Q: The target is a phasin domain-containing protein, or possibly one domain of it, and the site runs along its helices. Its sequence is: MQNQAALEAVNAQLQSVLNPFANFSQLVAKNVETLSKMQIETLTAYSELTNENLQSLVAIKQPQDLMNHGSKQLEIITKVSQRLLEDGQKLSQIGNEFKAAVDEISASSITPNK

The starting design, a 90-residue minibinder with two helices joined by a loop, is: NNMSDEEIAAEIARLLREASRLRARIQRHADAINDLLDELEEVVENPGPDRDDLDRALDIIDQIIDQQRGALSDARQLRRVYERILELVS

A model of the two together, with the target as the first chain:
Amino acid sequence: MQNQAALEAVNAQLQSVLNPFANFSQLVAKNVETLSKMQIETLTAYSELTNENLQSLVAIKQPQDLMNHGSKQLEIITKVSQRLLEDGQKLSQIGNEFKAAVDEISASSITPNK
Amino acid sequence: NNMSDEEIAAEIARLLREASRLRARIQRHADAINDLLDELEEVVENPGPDRDDLDRALDIIDQIIDQQRGALSDARQLRRVYERILELVS
Repeated sequence: MQNQAALEAVNAQLQSVLNPFANFSQLVAKNVETLSKMQIETLTAYSELTNENLQSLVAIKQPQDLMNHGSKQLEIITKVSQRLLEDGQKLSQIGNEFKAAVDEISASSITPNK
Repeated sequence: NNMSDEEIAAEIARLLREASRLRARIQRHADAINDLLDELEEVVENPGPDRDDLDRALDIIDQIIDQQRGALSDARQLRRVYERILELVS
């Protein structure tokens, strides 16, 4: 048989936890936004710089010019890669913590009957 | 090592085209993350989020992480492309 009292208790317990989570969710979203916007700015600046350099590269006729271009691009993409790795690790940690908190709420709200 | 000057020039041209493709992929990842951030902001600005809002925010965050991982993979491939160009030029 359906247990209406258990369903009402689960819904009430879920609502009492969700209100504190509104602030937590907004904090998580702000942290994700900050890291992701920094990554977007880095990736966009790299893409624009690289597109300009490709057009210049069509005119490159000497090995010295190509070596200078390649060394510059290697330096830039190495820095971009390191920043993506570091910020990606922070994003993954934030995502895992948020998922664990949501899963804990779900488990507490759905307590199996004995 | 035993490549002619013509073969070296052709390989560098191929590598520069590969670099162009990888840069375009990186830009697409950045564009996707920006769109996902707009979605995330809409979801978390709702007063008193319900369970569907939390699940939606989780999904959006997972998609951002997936896009970031793709950008990192492309950046690492692009680094290797430029390393190879420098090797061929030297």

A: Every structure and binding effect here is computed, not measured.

Q: Does the binder gain or lose affinity with P47M?

A: It loses a great deal of predicted affinity. Binder P47 sits in the loop with no stable target contact, and the variant cannot be placed reliably on the target. Proline's rigidity may help in this setting, but contacts don't explain the loss.

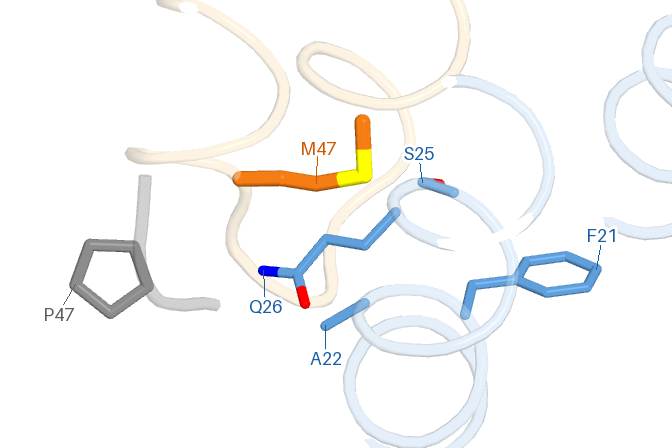
P47M overlaid on the earlier pose near target F21 and S25, with the old side chain gray, the new orange and target residues blue. Throughout, dashed lines are the polar contacts of just the one model drawn; the text follows the consensus of the predictions, so the two can differ.

Q: Up, down or flat after L37Y+R79Q?

A: Predicted binding is far down. Binder L37, on the first helix, lies against target V32 and E33, and binder R79, on the second, against target L74 and I77. The variant has no dependable pose, and either change could be responsible.

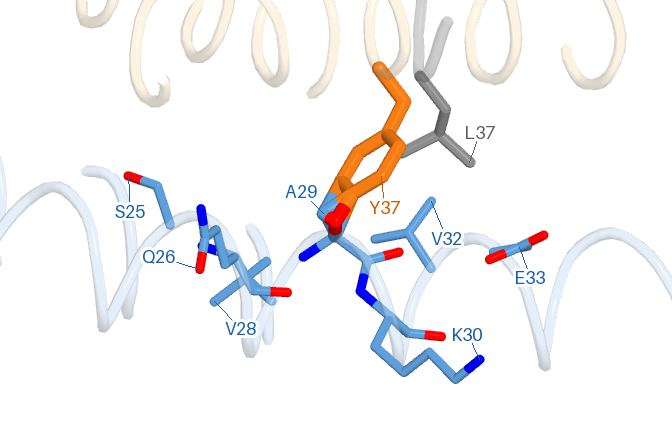
L37Y near target A29, V32 and E33.

Q: Would L72I hurt the binder's grip?

A: Yes, it is expected to weaken it. Binder L72 spans target S81, L84 and L85, while isoleucine keeps only L84. Branching nearer the backbone probably fits this patch less well, though both side chains are hydrophobic.

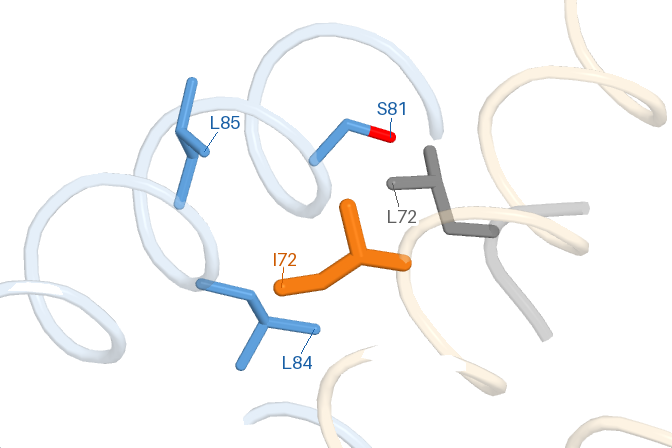
L72I with target S81, L84 and L85.

Q: Does I64F+R79W bind more tightly or more loosely?

A: Far more loosely, by prediction. Aromatic rings replace binder I64, which meets target V32, and binder R79, beside target L74 and I77. Crowding is plausible, but there is no trustworthy pose to show it.

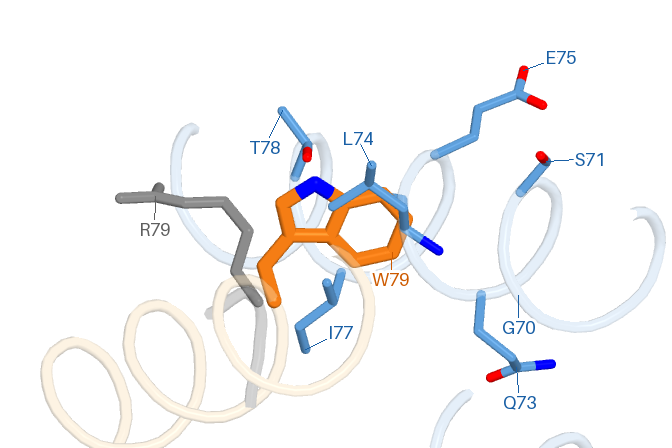
R79W overlaid on the earlier pose near target L74, I77 and T78.

Q: True or false: D38N binds less tightly.

A: False; it is predicted to bind more tightly, and becomes the working design. The change removes a negative charge from the binder's first helix. Neither side chain holds a steady target contact here, so contacts leave the gain unexplained.

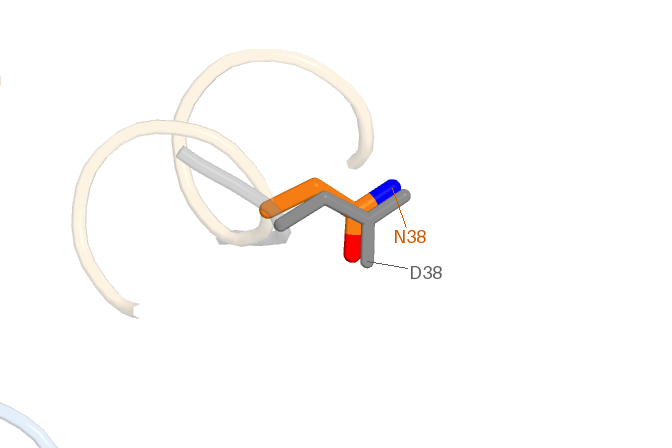
D38N, with no target residue close enough to draw.

Q: Does adding L37F+R51P gain or lose affinity?

A: It loses heavily in the predictions. Binder L37 rests on target V32 and E33, and binder R51 hydrogen-bonds to target S106. The variant's placement is uncertain; the ring may be too bulky, or proline may disturb the start of the second helix.

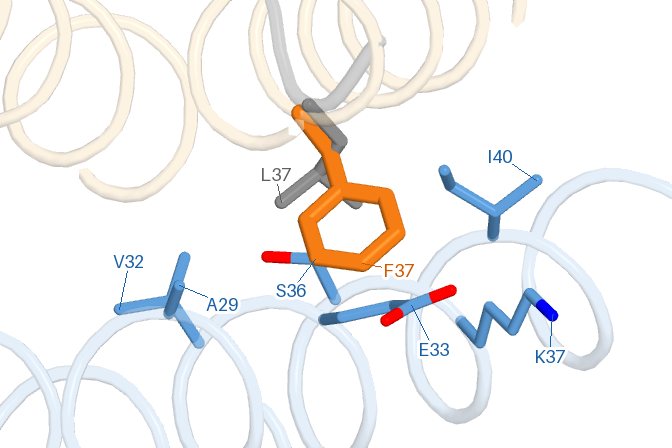
L37F overlaid on the earlier pose near target V32, E33 and S36.

Q: Is binding up, down or flat with E83D+L86E?

A: Sharply down, as computed. Binder E83 lies against target L74, and binder L86 against target M67, G70, S71 and L74. The pose shifts and both replacements merely graze the target. Putting a charge on this largely nonpolar patch is a likely cost, though neither change is isolated.

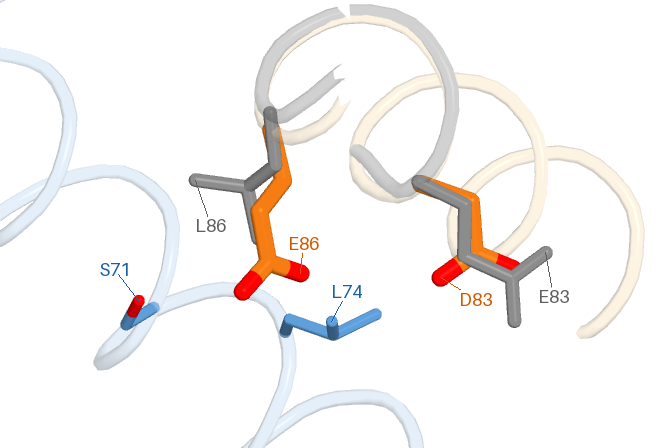
E83D+L86E near target S71 and L74, with the old binder overlaid on the new pose.

Q: Would R23K+A75L hurt the grip?

A: No, it improves the predicted grip, and both changes join D38N in the working design. Binder R23 hydrogen-bonds to target Y46, whereas the lysine bonds to target Q73. Binder L75 keeps alanine's contact with target I77 and also reaches V80, perhaps filling spare hydrophobic space. The pose shifts, bringing binder I26 and A30 onto target Y46, and binder N34 onto target L43. Neither change can take sole credit.

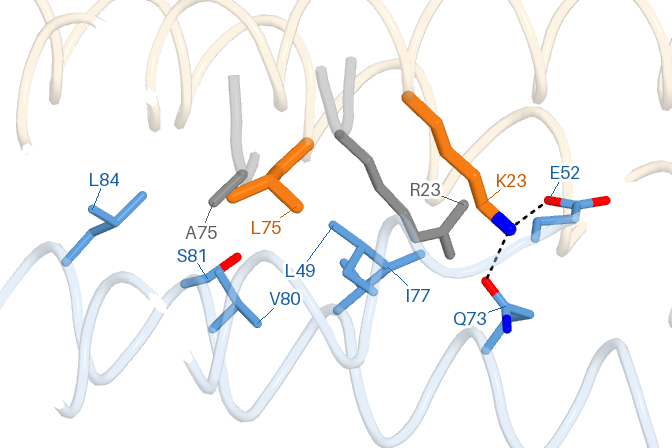
R23K+A75L with target E52, Q73, I77 and V80.

Q: Is V44M+D52E tighter or looser than the working design?

A: Neither; modelled binding is about the same, so it is not kept. At binder position 44, methionine trades valine's contact with target V28 for N31, I94 and F98, possibly an even exchange. Binder position 52 loses only a glancing touch on target K114.

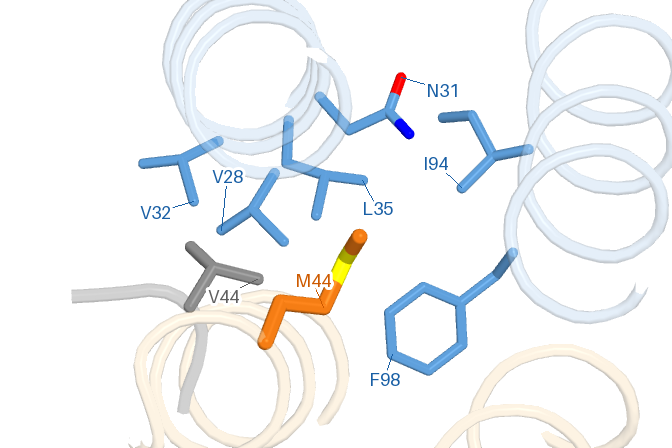
V44M with target V28, N31, I94 and F98.

Q: True or false: R79L binds less tightly.

A: True, and by a large predicted margin. Leucine still meets target L74 and I77 but cannot make arginine's hydrogen bond to target T78. The pose also shifts, taking binder I26 and A30 off target Y46. Hydrophobic contact alone seems insufficient here.

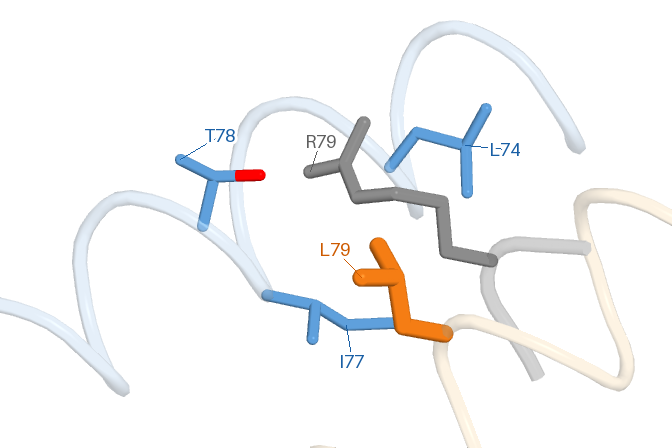
R79L with target L74, I77 and T78.

Q: Does I26M+L78I gain or lose affinity?

A: Neither; predicted affinity is roughly conserved, and the working design stands. Both binder positions lose target L49, but binder M26 keeps target Y46 and adds L43 and S47, while binder I78 stays on target I77. Gains and losses in the shifted pose appear to balance.

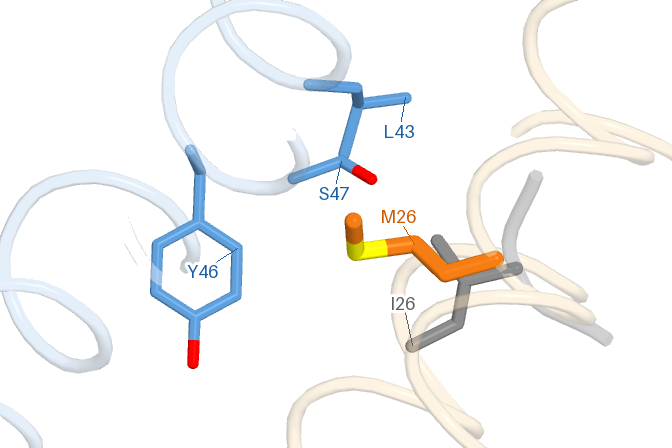
I26M near target L43, Y46 and S47, with the old binder overlaid on the new pose.

Q: Up, down or flat after D52E+I61K?

A: Far down in the model. Binder I61 sits against hydrophobic target L91 and F98. In a different pose, the lysine forms a salt bridge with target D87 and hydrogen bonds with Q39 and T42, so new polar contacts need not mean improvement. Binder E52 makes no lasting contact and is tolerated alongside V44M, which points to the lysine.

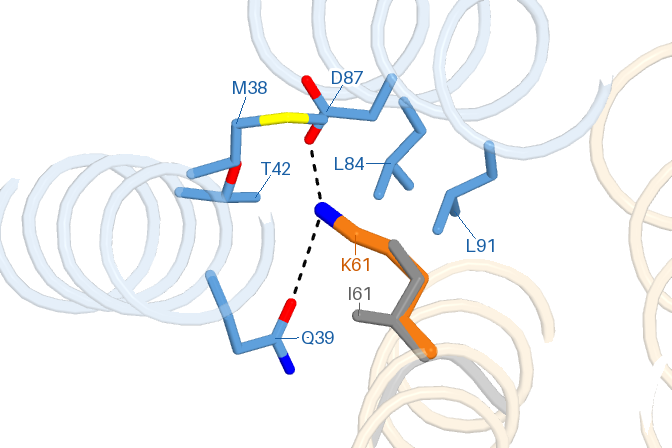
I61K near target Q39, T42, D87 and L91, with the old binder overlaid on the new pose.

Q: Would L72I+R79K hurt the grip?

A: Yes, predicted binding weakens. Binder I72 again loses target S81 and L85. In a shifted pose, binder K79 only brushes target L74 and I77 and lacks the bond to T78. L72I is unfavorable alone in the starting design, so lysine's share is unclear.

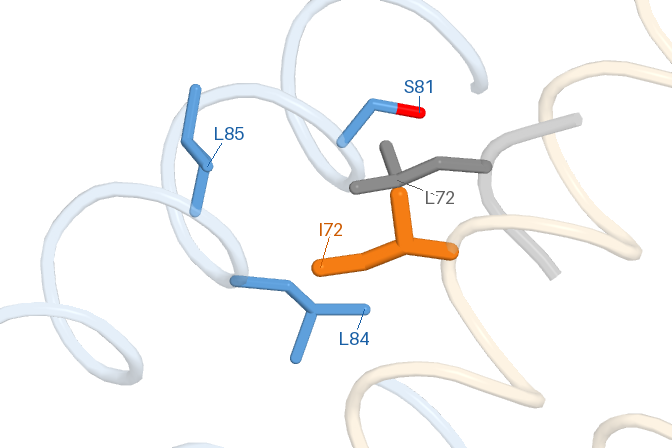
L72I beside target S81, L84 and L85.

Q: Does Y82Q bind more tightly or more loosely?

A: More loosely, as modelled. Binder Y82 hydrogen-bonds to target H69 and lies across G70, Q73 and L74. Glutamine picks up target I77 but loses H69 and G70 as the pose shifts. A broad ring with a polar tip seems to suit this mixed surface.

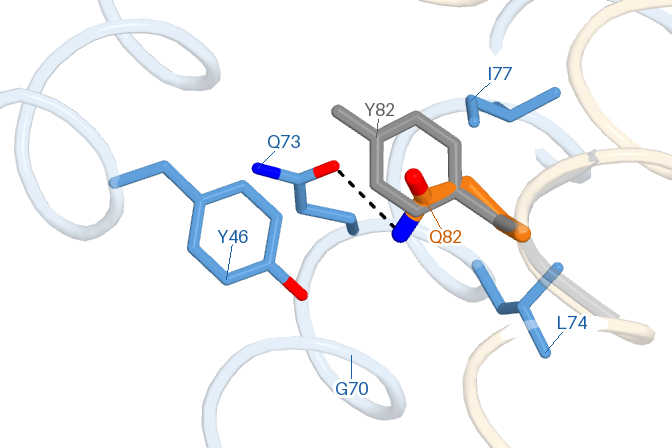
Y82Q near target Q73, L74 and I77, with the old binder overlaid on the new pose.

Q: True or false: D52P+V89R binds less tightly.

A: True, according to the prediction. Binder V89 nestles against target P63, L66 and M67; arginine loses P63, and the pose shifts. Binder P52 gives up a faint contact with target K114. Either charge on a nonpolar patch or proline in a helix could be the cause.

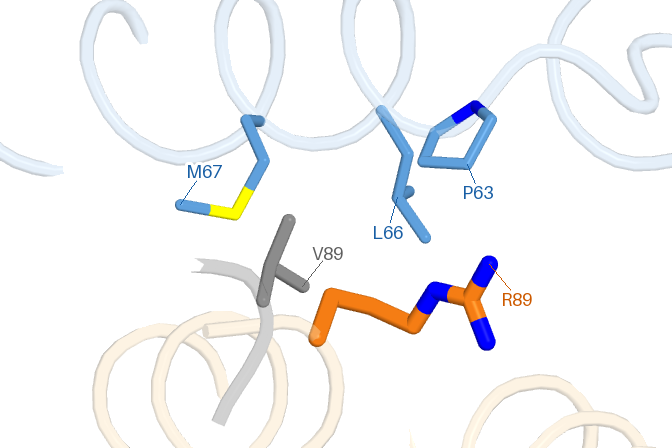
V89R with target P63, L66 and M67.

Q: Does L40K gain or lose affinity?

A: It loses a lot of computed affinity. In the working design, binder L40 presses against target L35. Lysine loses that contact and just skims target F98 in a shifted pose, probably because its charge is costly to bury.

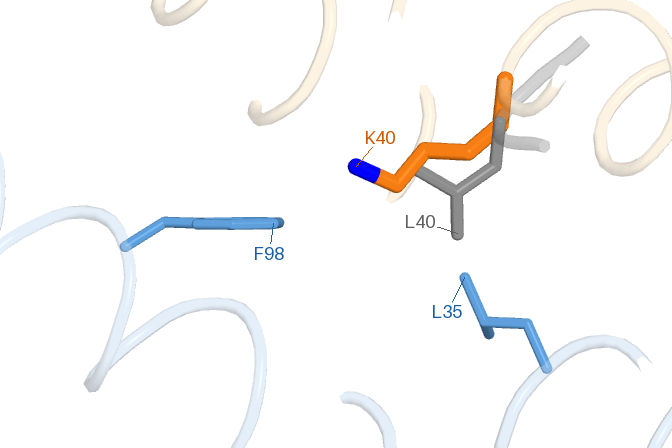
L40K with target L35 and F98.

Q: Up, down or flat with R51I?

A: Predicted binding is about flat, and the change is not kept. Binder R51 touches target V102 and hydrogen-bonds to S106, while isoleucine scarcely reaches target P112. Those arginine contacts apparently contribute little.

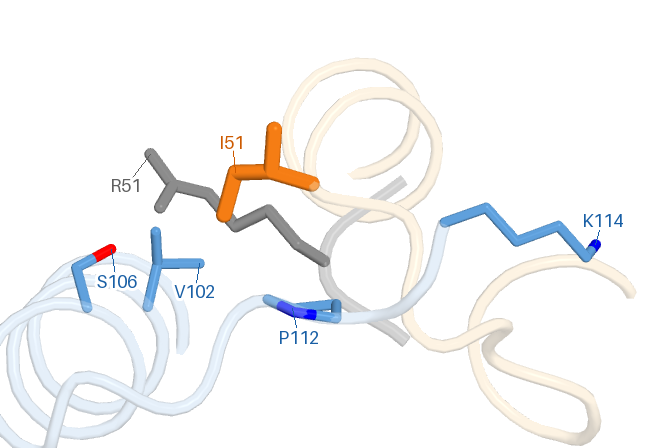
R51I with target V102, S106 and P112.

Q: Would E41I+P47M hurt the grip?

A: No, it is predicted to improve it, and both changes are kept. Binder E41 only grazes target L35, S36 and Q39, whereas isoleucine settles onto L35. Binder M47 reaches target F24 and F98, where proline has no stable contact. Added hydrophobic packing plausibly outweighs lost contacts, such as binder R51's bond to target S106. P47M alone does badly in the starting design, so its effect seems to depend on E41I or the earlier changes.

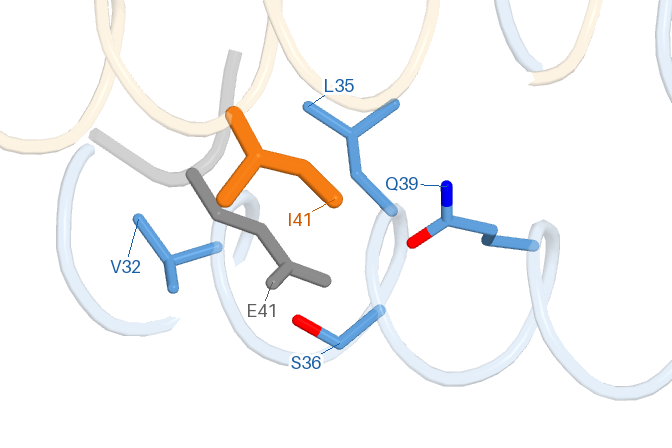
E41I with target V32, L35, S36 and Q39.

Q: Which design is best overall?

A: The one carrying R23K+D38N+E41I+P47M+A75L, predicted to bind far better than the start, with a confidently modelled interface. Its sequence is: NNMSDEEIAAEIARLLREASRLKARIQRHADAINDLLNELIEVVENMGPDRDDLDRALDIIDQIIDQQRGALSDLRQLRRVYERILELVS

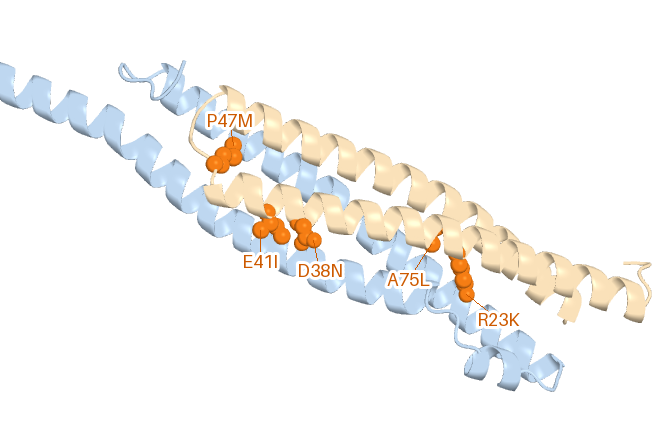
The final complex, with the target pale blue, the binder pale orange and side chains that differ from the start as orange spheres.

Q: What does this target want from a binder?

A: The predictions favor a long hydrophobic face. On the binder's second helix, I61 meets target L91, binder L72 covers target L84 and L85, binder L75 reaches target I77 and V80, and binder L86 and V89 cover the patch around target L66 and M67. On the first helix and loop, binder L40 and I41 meet target L35, and binder M47, in this context, meets target F24 and F98.

They also favor side chains that combine packing with a hydrogen bond: binder R79 to target T78, and binder Y82 to target H69. In the final model, binder K23 and N38 add hydrogen bonds to target Q73 and Q39, respectively. Binder positions 26, 44, 51 and 78 tolerate some hydrophobic substitutions.

The predictions disfavor lysine at binder position 40, isoleucine at 72, leucine at 79 and glutamine at 82. With less certainty, because those changes come in pairs, they also disfavor charges at 61, 86 and 89 and aromatic rings at 37, 64 and 79.